# Reshaping a helical minibinder against Cyanovirin-N

The target was Cyanovirin-N from Roridomyces roridus, possibly a single domain of it: MSFSQSSEDIRMEGPVLHARCRDEEGNWHHSSLNLNDFLGNNDGRLDPEGSNFFETCSGCGMNGSSIIAVLRQVDGSYDEVVMDLDQLIGNDNGRLVRA

The starting binder was: NESRERNERFQERIDELKASVSPESRRRLKEFARALLERSGKSSIFNFSDEEKEELFRVFLEVHPGADVEDPEERAVIMMLLNYFLQQQ

The two are predicted to dock like this:
């Protein structure tokens, strides 16, 4: 089950994703996952093969299941980018995990 | 560190603009953004074309004339603020 279909109150605090996630028994758990551990910044694009995106990020937030991040490009300018997290993040019995 | 400080300043700027936009202006911005989403058929203002974003910035300047909409970082702050407004009742 995708995290967006089984989670509520999805938000970012810095690089940390927070949500209320529904477990297999129907109970809700608060869970968090630090995206800095597995998202990078590759010339202003979020890179699921990298890490430490927050080091060159002005700010981030959520729109539905998508992260919005304001990232530094190689020319030094910042731009906002959007990435759908449903392909990357899952809900394992009430716990946010990398899928 | 520099990243934490930059993020704090970014959030502070969002909070400053949030506090300076009246409830009436907030409603106006939300209505305009929603109308533009409907006209464009898009589900998120972050998917807007450059032209559609310029429309958002022009309306934002009407409610907050002091915004520096030519500054890329200020533009990003405004987009994040509008997203916040759209998610509220």
């Amino acid at each position: 089950m995708s995290f967006s279909q089984s989670s509520e109150d999805i938000r970012m605090e810095g690089p940390v994703l927070h949500a209320r996630c529904r477990d297999e028994e129907g109970n809700w758990h608060h869970s968090s996952l630090n995206l800095n551990d597995f998202l990078g910044n590759n010339d202003g694009r979020l890179d699921p093969e990298g890490s430490n995106f927050f080091e060159t990020c002005s700010g981030c937030g959520m729109n539905g299941s998508s992260i919005i991040a304001v990232l530094r490009q190689v020319d030094g300018s910042y731009d906002e980018v959007v990435m759908d997290l449903d392909q990357l993040i899952g809900n394992d019995n009430g716990r946010l995990v990398r899928a | 560190n520099e990243s934490r400080e930059r993020n704090e300043r970014f959030q502070e700027r969002i909070d400053e603009l949030k506090a300076s936009v009246s409830p009436e202006s907030r409603r106006r911005l939300k209505e305009f953004a929603r109308a533009l989403l409907e006209r464009s058929g898009k589900s998120s203002i972050f998917n807007f074309s450059d032209e559609e974003k310029e429309e958002l910035f022009r309306v934002f300047l009407e409610v907050h004339p002091g915004a520096d909409v030519e500054d890329p970082e200020e533009r990003a702050v405004i987009m994040m603020l509008l997203n916040y407004f759209l998610q509220q009742q």

All structures and binding effects here were predicted by computation, and none was measured experimentally.

## Helix 1 and the target's Phe54

Step 1 changed the binder's serine 3 to proline and arginine 4 to alanine. Ser3 lay against the target's Glu55, while Arg4 had no lasting contact. Swapping in the pair left a plainly stronger predicted binder, which became the current lead. Pro3 touched both Glu55 and Phe54 of the target, and Ala4 grazed Phe54. Proline often suits the start of a helix, and its nonpolar ring may have complemented the aromatic one, though either substitution could have supplied the gain.

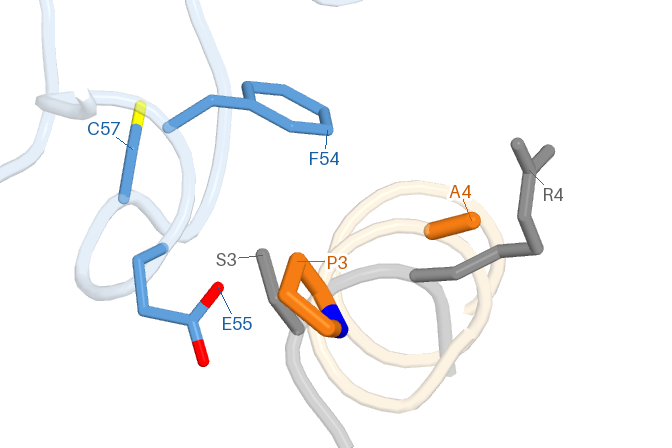
Serine 3 to proline and arginine 4 to alanine near the target's Phe54 and Glu55, with old side chains gray, new ones orange and target residues blue. Only one of the repeated predictions is pictured each time, with dashes for its possible hydrogen bonds; only those that persist from model to model count as bonds in the text.

Step 2 changed asparagine 7 to glycine and glutamate 73, in helix 4, to glutamine. Asn7 rested on the target's Phe54, and Glu73 brushed its Ser58. All told, the variant was predicted to bind far more weakly, and it was dropped. No reliable complex emerged, so there were no new contacts to inspect. Glycine removes the side chain and tends to loosen a helix, making it a plausible culprit.

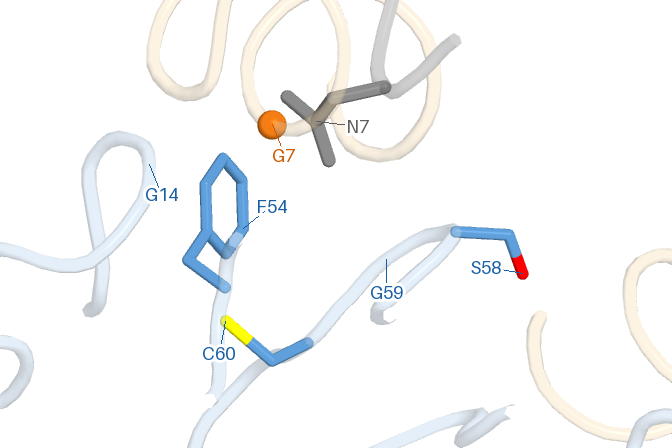
Asparagine 7 to glycine, beside the target's Phe54, Ser58 and Cys60.

Step 3 changed asparagine 7 to glutamine and methionine 80 to tyrosine. These binder residues had touched the target's Phe54 and Ile68, respectively. The computed effect was a steep reduction in binding, so the current lead stayed. The variant could not be placed with confidence. Tyrosine may have pushed a polar hydroxyl into a nonpolar contact, but this step alone could not separate the two substitutions.

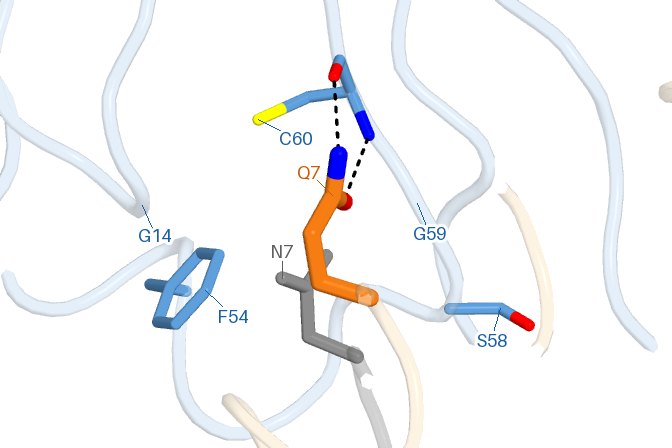
Asparagine 7 to glutamine, with the target's Phe54, Gly59 and Cys60.

## The target's Asn63 edge and Ser58 patch

Step 4 changed asparagine 83 to methionine and glutamine 87 to serine, late in helix 4. Asn83 lightly touched the target's Met62 and Asn63, and Gln87 just reached Asn63. Had the binder taken on both, the expected result would have been a large loss of binding, so neither was kept. The binding position became uncertain. Such faint contacts hardly explained the drop, although both amides had hydrogen-bonded to this edge in the starting design.

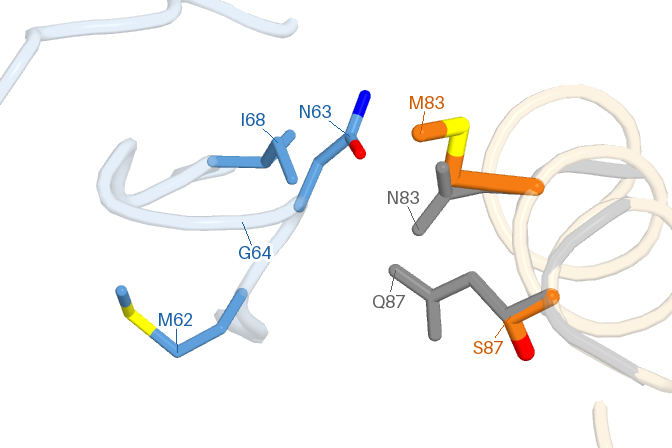
Asparagine 83 to methionine and glutamine 87 to serine, overlaid on the earlier design's pose near the target's Met62 and Asn63.

Step 5 changed arginine 6 to histidine and phenylalanine 10 to arginine. Arg6 hydrogen-bonded to the backbone of the target's Glu55 and Cys57 and leaned on Ser58, while Phe10 covered the target's Ser58, Gly59 and Val70. The prediction placed the variant far below the current lead, and it was discarded. It had no dependable docking position. Histidine probably lacked arginine's reach, and a charged residue seemed a poor replacement for a ring lying over glycine and valine.

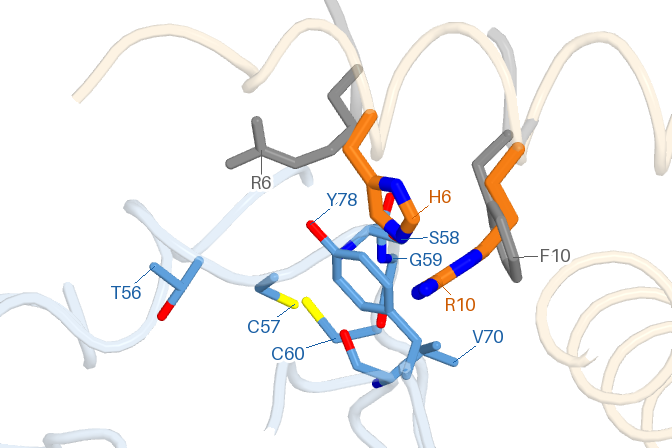
Arginine 6 to histidine and phenylalanine 10 to arginine, overlaid on the earlier design's pose by the target's Cys57, Ser58, Gly59 and Val70.

Step 6 changed arginine 6 to aspartate and lysine 53, in helix 3, to glutamine. Arg6 held the target backbone at Glu55 and Cys57, and Lys53 formed a salt bridge with the target's Glu80. These substitutions left a much weaker predicted binder and were rejected. The complex was too uncertain to interpret. Aspartate cannot ordinarily donate hydrogen bonds to backbone carbonyls, and glutamine cannot form a salt bridge, so either could have been costly.

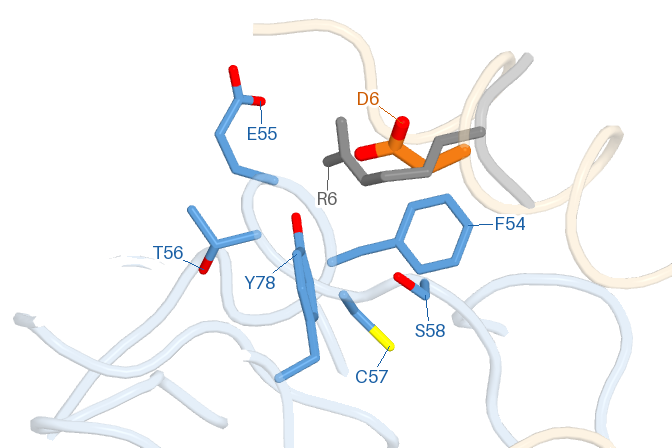
Arginine 6 to aspartate, overlaid on the earlier design's pose beside the target's Glu55, Cys57 and Ser58.

## Around the target's Glu55, Val70 and Ile68

Step 7 changed proline 3 to glutamate and alanine 76 to glutamine. Pro3 sat against the target's Phe54 and Glu55, and Ala76, in helix 4, against its Val70. Overall, modelled binding was far weaker, and the current lead was retained. No clear arrangement of the two proteins was found. Glu3 may have been repelled by Glu55, or the long, polar Gln76 may have fitted badly against valine.

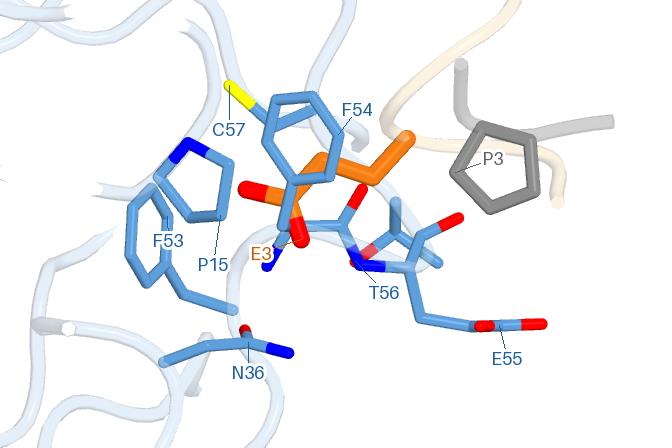
Proline 3 to glutamate, overlaid on the earlier design's pose near the target's Phe54 and Glu55.

Step 8 changed glutamate 73 to threonine and alanine 76 to lysine. Glu73 skimmed the target's Ser58, and Ala76 met its Val70. The pair sharply reduced predicted binding and was set aside. Its contacts could not be trusted. Since step 7 had also put a long, polar side chain at position 76, suspicion fell on the lysine, though without proof.

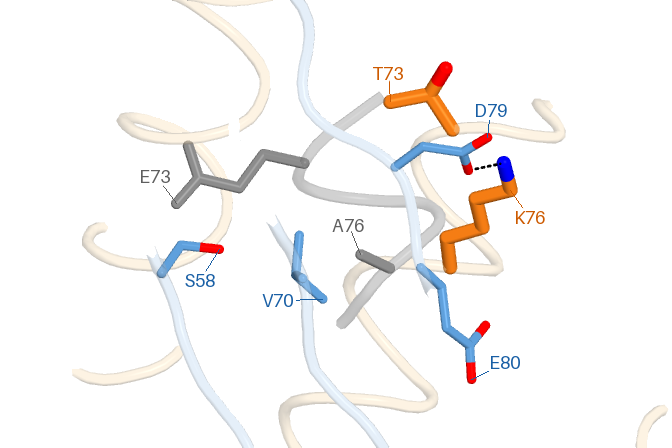
Glutamate 73 to threonine and alanine 76 to lysine, with the target's Ser58, Val70 and Glu80.

Step 9 changed proline 3 to phenylalanine and phenylalanine 46 to tyrosine. Pro3 touched the target's Phe54 and Glu55, while Phe46 reached from a binder loop to the target's Ile68 and Val82. Adopting both would have meant a major loss of predicted binding, so the current lead stood. The variant found no convincing position. Phe3 may have been too bulky, or the hydroxyl of Tyr46 unwelcome beside nonpolar side chains.

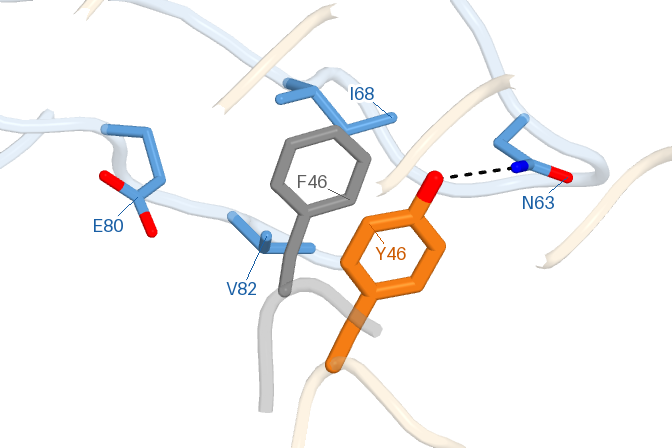
Phenylalanine 46 to tyrosine, near the target's Ile68, Glu80 and Val82.

## Helices 1 and 4 along the target's Ser58 strand

Step 10 changed arginine 6 to tyrosine and glutamate 73 to arginine. Arg6 bonded to the target backbone at Glu55 and Cys57, and both old residues touched the target's Ser58, Glu73 only faintly. The variant fell far below the current lead in predicted binding and was not kept. Its placement was unreliable. Tyrosine probably could not reproduce arginine's spread of hydrogen-bond donors, and Arg73 may have added crowding.

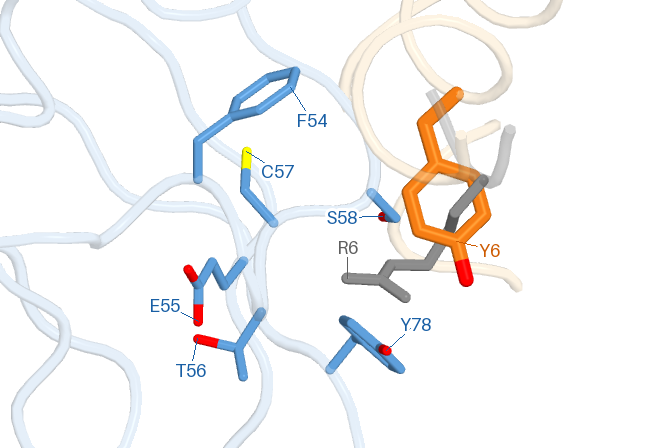
Arginine 6 to tyrosine, beside the target's Glu55, Cys57 and Ser58.

Step 11 changed arginine 6 to histidine and phenylalanine 10 to valine. Arg6 gripped the target backbone at Glu55 and Cys57, and Phe10 spanned the target's Ser58, Gly59 and Val70. The swap left a far weaker computed binder, which was abandoned. No well-defined complex formed in the prediction. Valine kept position 10 nonpolar but offered much less surface. Because His6 was shared with step 5, it could also have accounted for both results.

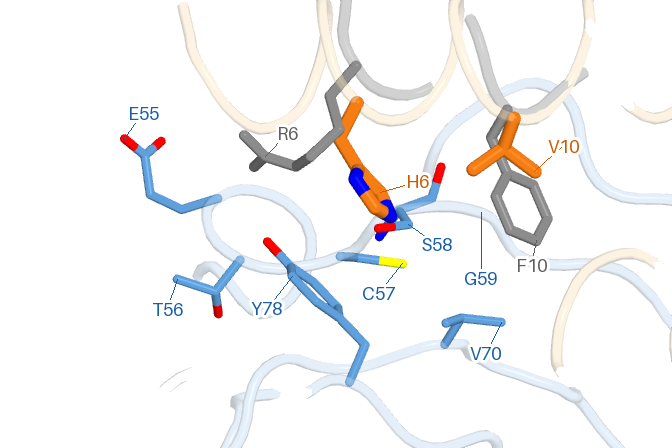
Arginine 6 to histidine and phenylalanine 10 to valine, overlaid on the earlier design's pose with the target's Glu55, Ser58, Gly59 and Val70.

Step 12 changed phenylalanine 57 to glutamine and glutamate 73 to threonine. The binder's Phe57, in helix 3, had no persistent target contact, and Glu73 grazed the target's Ser58. Taken together, the variant was predicted to bind plainly more strongly, and it became the current lead. Gln57 made no steady contact either, but Thr73 hydrogen-bonded to Ser58. Elsewhere, the binder's Gln11 bonded to the target's Cys60 backbone and Met80 reached the target's Gly61, while Ala76 eased off Val70. A short hydroxyl side chain probably suited the serine, although Gln57 may have helped indirectly. The result also strengthened the case against Lys76 in step 8.

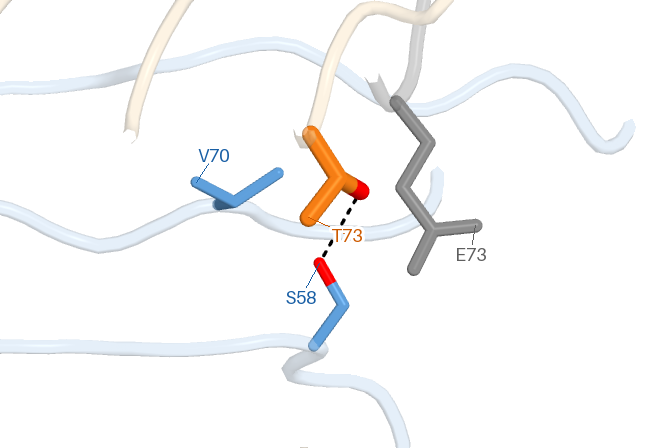
Glutamate 73 to threonine, with the target's Ser58 and Val70.

Step 13 changed asparagine 7 to glutamine and methionine 80 to phenylalanine. In the current lead, Asn7 touched the target's Phe54 and hydrogen-bonded to its Cys60 backbone, while Met80 lay on the target's Gly61 and Ile68. The effect on predicted binding was a large improvement, and both were carried forward.

Gln7 kept asparagine's interactions and also pressed against Cys60, and Phe80 covered the same residues as methionine. The binder's Ser44 gained a hydrogen bond to the target's Asn63, and Thr73 settled against Ser58. Meanwhile, Gln11 lost its bond, and Phe10 and Phe46 left the target's Val70 and Val82, respectively. The longer amide may have fitted more snugly, and a flat ring may have suited the surface that glycine leaves open. Step 3 had also carried Gln7, which cast suspicion on the hydroxyl of Tyr80, though the current lead had changed in between.

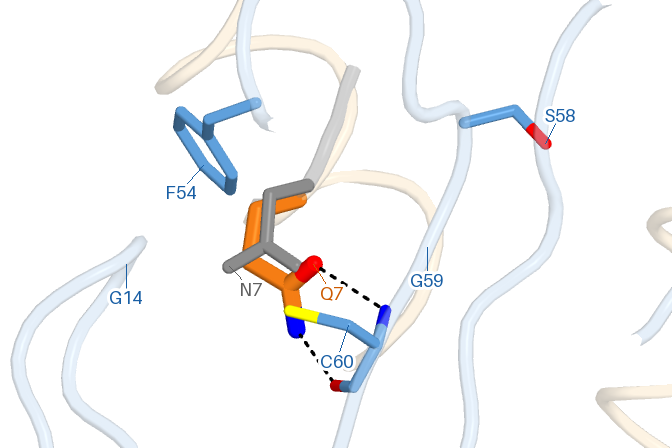
Asparagine 7 to glutamine, among the target's Phe54, Gly59 and Cys60.

## The interface rim and the target's strands

Step 14 changed glutamate 12 to alanine and alanine 76 to valine. Glu12 had no regular target contact, and Ala76 only brushed the target's Val70 and Glu80. Taking on both brought essentially no change in expected binding, so the current lead remained. Ala12 made no steady contact, whereas Val76 met both target residues more fully. However, Gln7 stopped pressing on the target's Cys60, and Gln87 lost a hydrogen bond to its Asn63. Gains and losses may have cancelled.

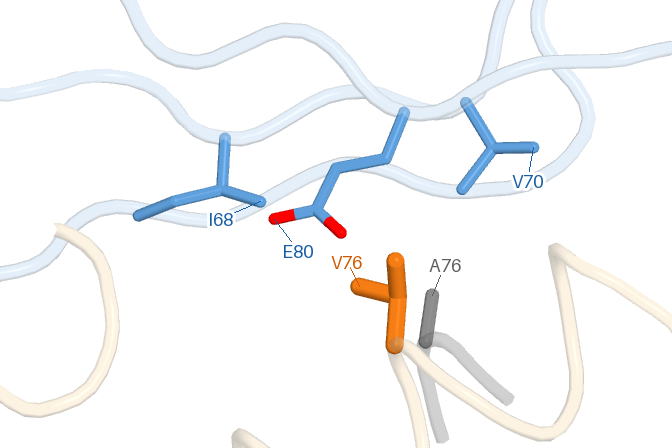
Alanine 76 to valine, near the target's Ile68, Val70 and Glu80.

Step 15 changed glutamate 12 to alanine and valine 63, in the binder's helix 3, to isoleucine. Neither old residue consistently touched the target. The prediction put the variant about level with the current lead, and it was not adopted. The new residues also stayed clear of the interface, which probably explained the result. Gln7 again lost its close fit against the target's Cys60, at no evident cost.

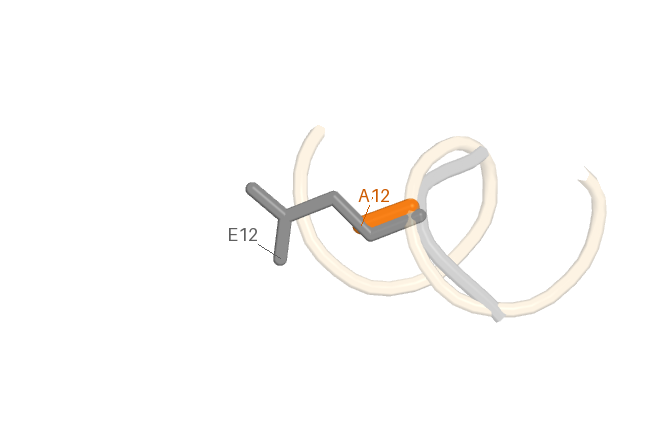
Glutamate 12 to alanine, with no target residue near enough to be drawn.

Step 16 changed arginine 6 to asparagine and glutamine 7 to tyrosine. Arg6 bonded to the target backbone at Glu55 and Cys57 and touched Ser58, while Gln7 lay against the target's Phe54 and Cys60 and bonded to the latter's backbone. The substitutions left a much weaker predicted binder and were discarded. Asn6 kept only the Ser58 contact. Tyr7 still touched Phe54 and Cys60, but reached the target's Gly14 and bonded to that backbone instead. Thr73 also loosened against Ser58. The new contact apparently could not make up for the original backbone hydrogen bonds.

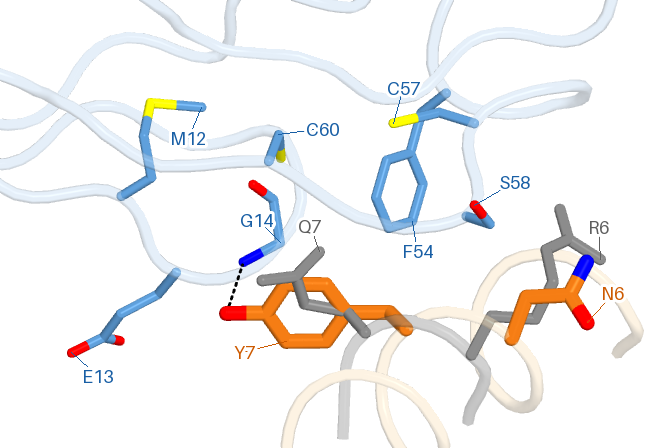
Arginine 6 to asparagine and glutamine 7 to tyrosine, with the target's Gly14, Phe54, Cys57 and Cys60.

Step 17 changed proline 72 to alanine and alanine 76 to valine. Pro72 rested on the target's Tyr78, and Ala76 skimmed its Val70 and Glu80. On balance, modelled binding was about the same, and the current lead was kept. Ala72 preserved the Tyr78 contact, suggesting that a small nonpolar group sufficed. Val76 again sat closer to Val70 and Glu80, and Gln87 again lost its bond to the target's Asn63.

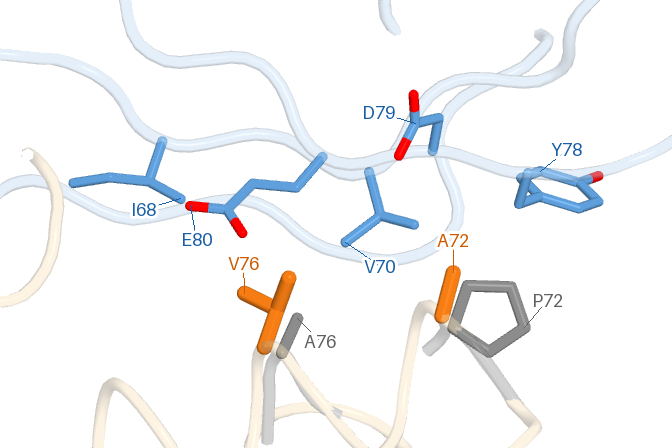
Proline 72 to alanine and alanine 76 to valine, beside the target's Val70, Tyr78 and Glu80.

Step 18 changed glutamate 51 to alanine and alanine 76 to valine. Glu51, in helix 3, made no stable target contact, while Ala76 lightly met the target's Val70 and Glu80. The pair did essentially nothing to predicted binding and was left out. Ala51 stayed off the interface, and Val76 again firmed up its contacts as Gln87 lost its bond to the target's Asn63. This trade recurred with every Val76 variant, so the extra bulk may have shifted helix 4 slightly.

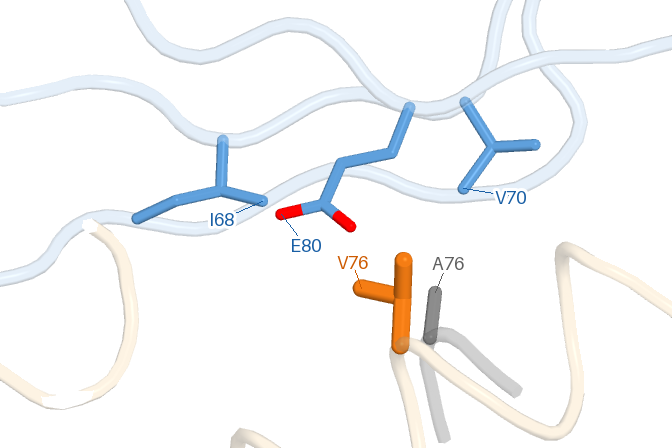
Alanine 76 to valine, shown with the target's Ile68, Val70 and Glu80.

Step 19 changed phenylalanine 10 to tyrosine and phenylalanine 80 to leucine. Phe10 lay over the target's Gly59, and Phe80 over its Gly61 and Ile68. Accepting both would have caused a large loss of computed binding, so they were rejected. No trustworthy complex was obtained. Tyr10 may have buried an unpaired hydroxyl, or branched leucine may have fitted less well than a flat ring or flexible methionine.

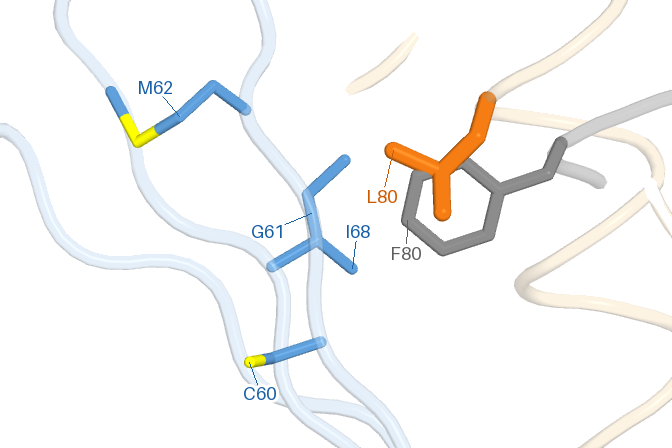
Phenylalanine 80 to leucine, near the target's Gly61 and Ile68.

## The complex and what the target wants

The best design came from step 13. It carried Pro3, Ala4, Gln7, Gln57, Thr73 and Phe80, had a confidently modelled interface, and was predicted to bind far better than the start.

Its sequence was: NEPAERQERFQERIDELKASVSPESRRRLKEFARALLERSGKSSIFNFSDEEKEELQRVFLEVHPGADVEDPTERAVIMFLLNYFLQQQ

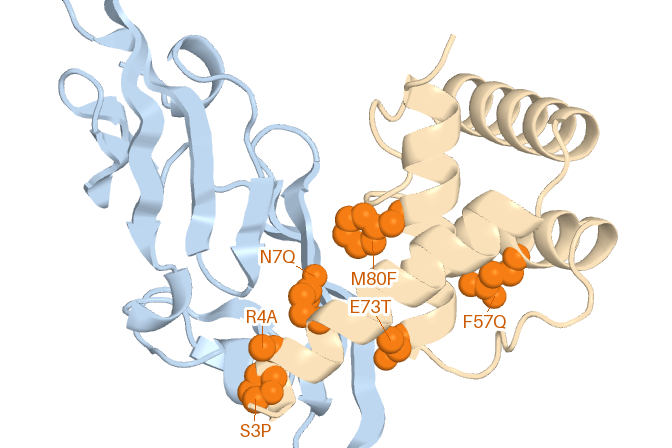
The whole final complex, with the target pale blue, the binder pale orange and side chains that differ from the start as orange spheres.

Because substitutions came in pairs, individual preferences remained inferences. On the binder's helix 1, the predictions favored a compact proline at position 3 against the target's Phe54 and Glu55, arginine at 6 to reach the Glu55 and Cys57 backbone, and an amide at 7, preferably glutamine, to bond to the Cys60 backbone. They favored phenylalanine at binder positions 10, 46 and 80, covering the target's Gly59, Gly61 and Ile68.

Around these, the favored design offered Thr73 to the target's Ser58, Lys53 to its Glu80, and the hydrogen-bonding Ser44, Asn83 and Gln87 to its Asn63. Small nonpolar residues sufficed at binder positions 72 and 76, facing the target's Tyr78 and Val70.

The predictions argued against replacing Arg6, placing glycine or tyrosine at 7, putting glutamate or phenylalanine at 3, or using long polar side chains at 76. Every variant with tyrosine at 10, 46 or 80 also fared badly. Above all, the modelled interface favored hydrogen bonds to the target's exposed backbone, alongside flat, nonpolar rings over its strand glycines.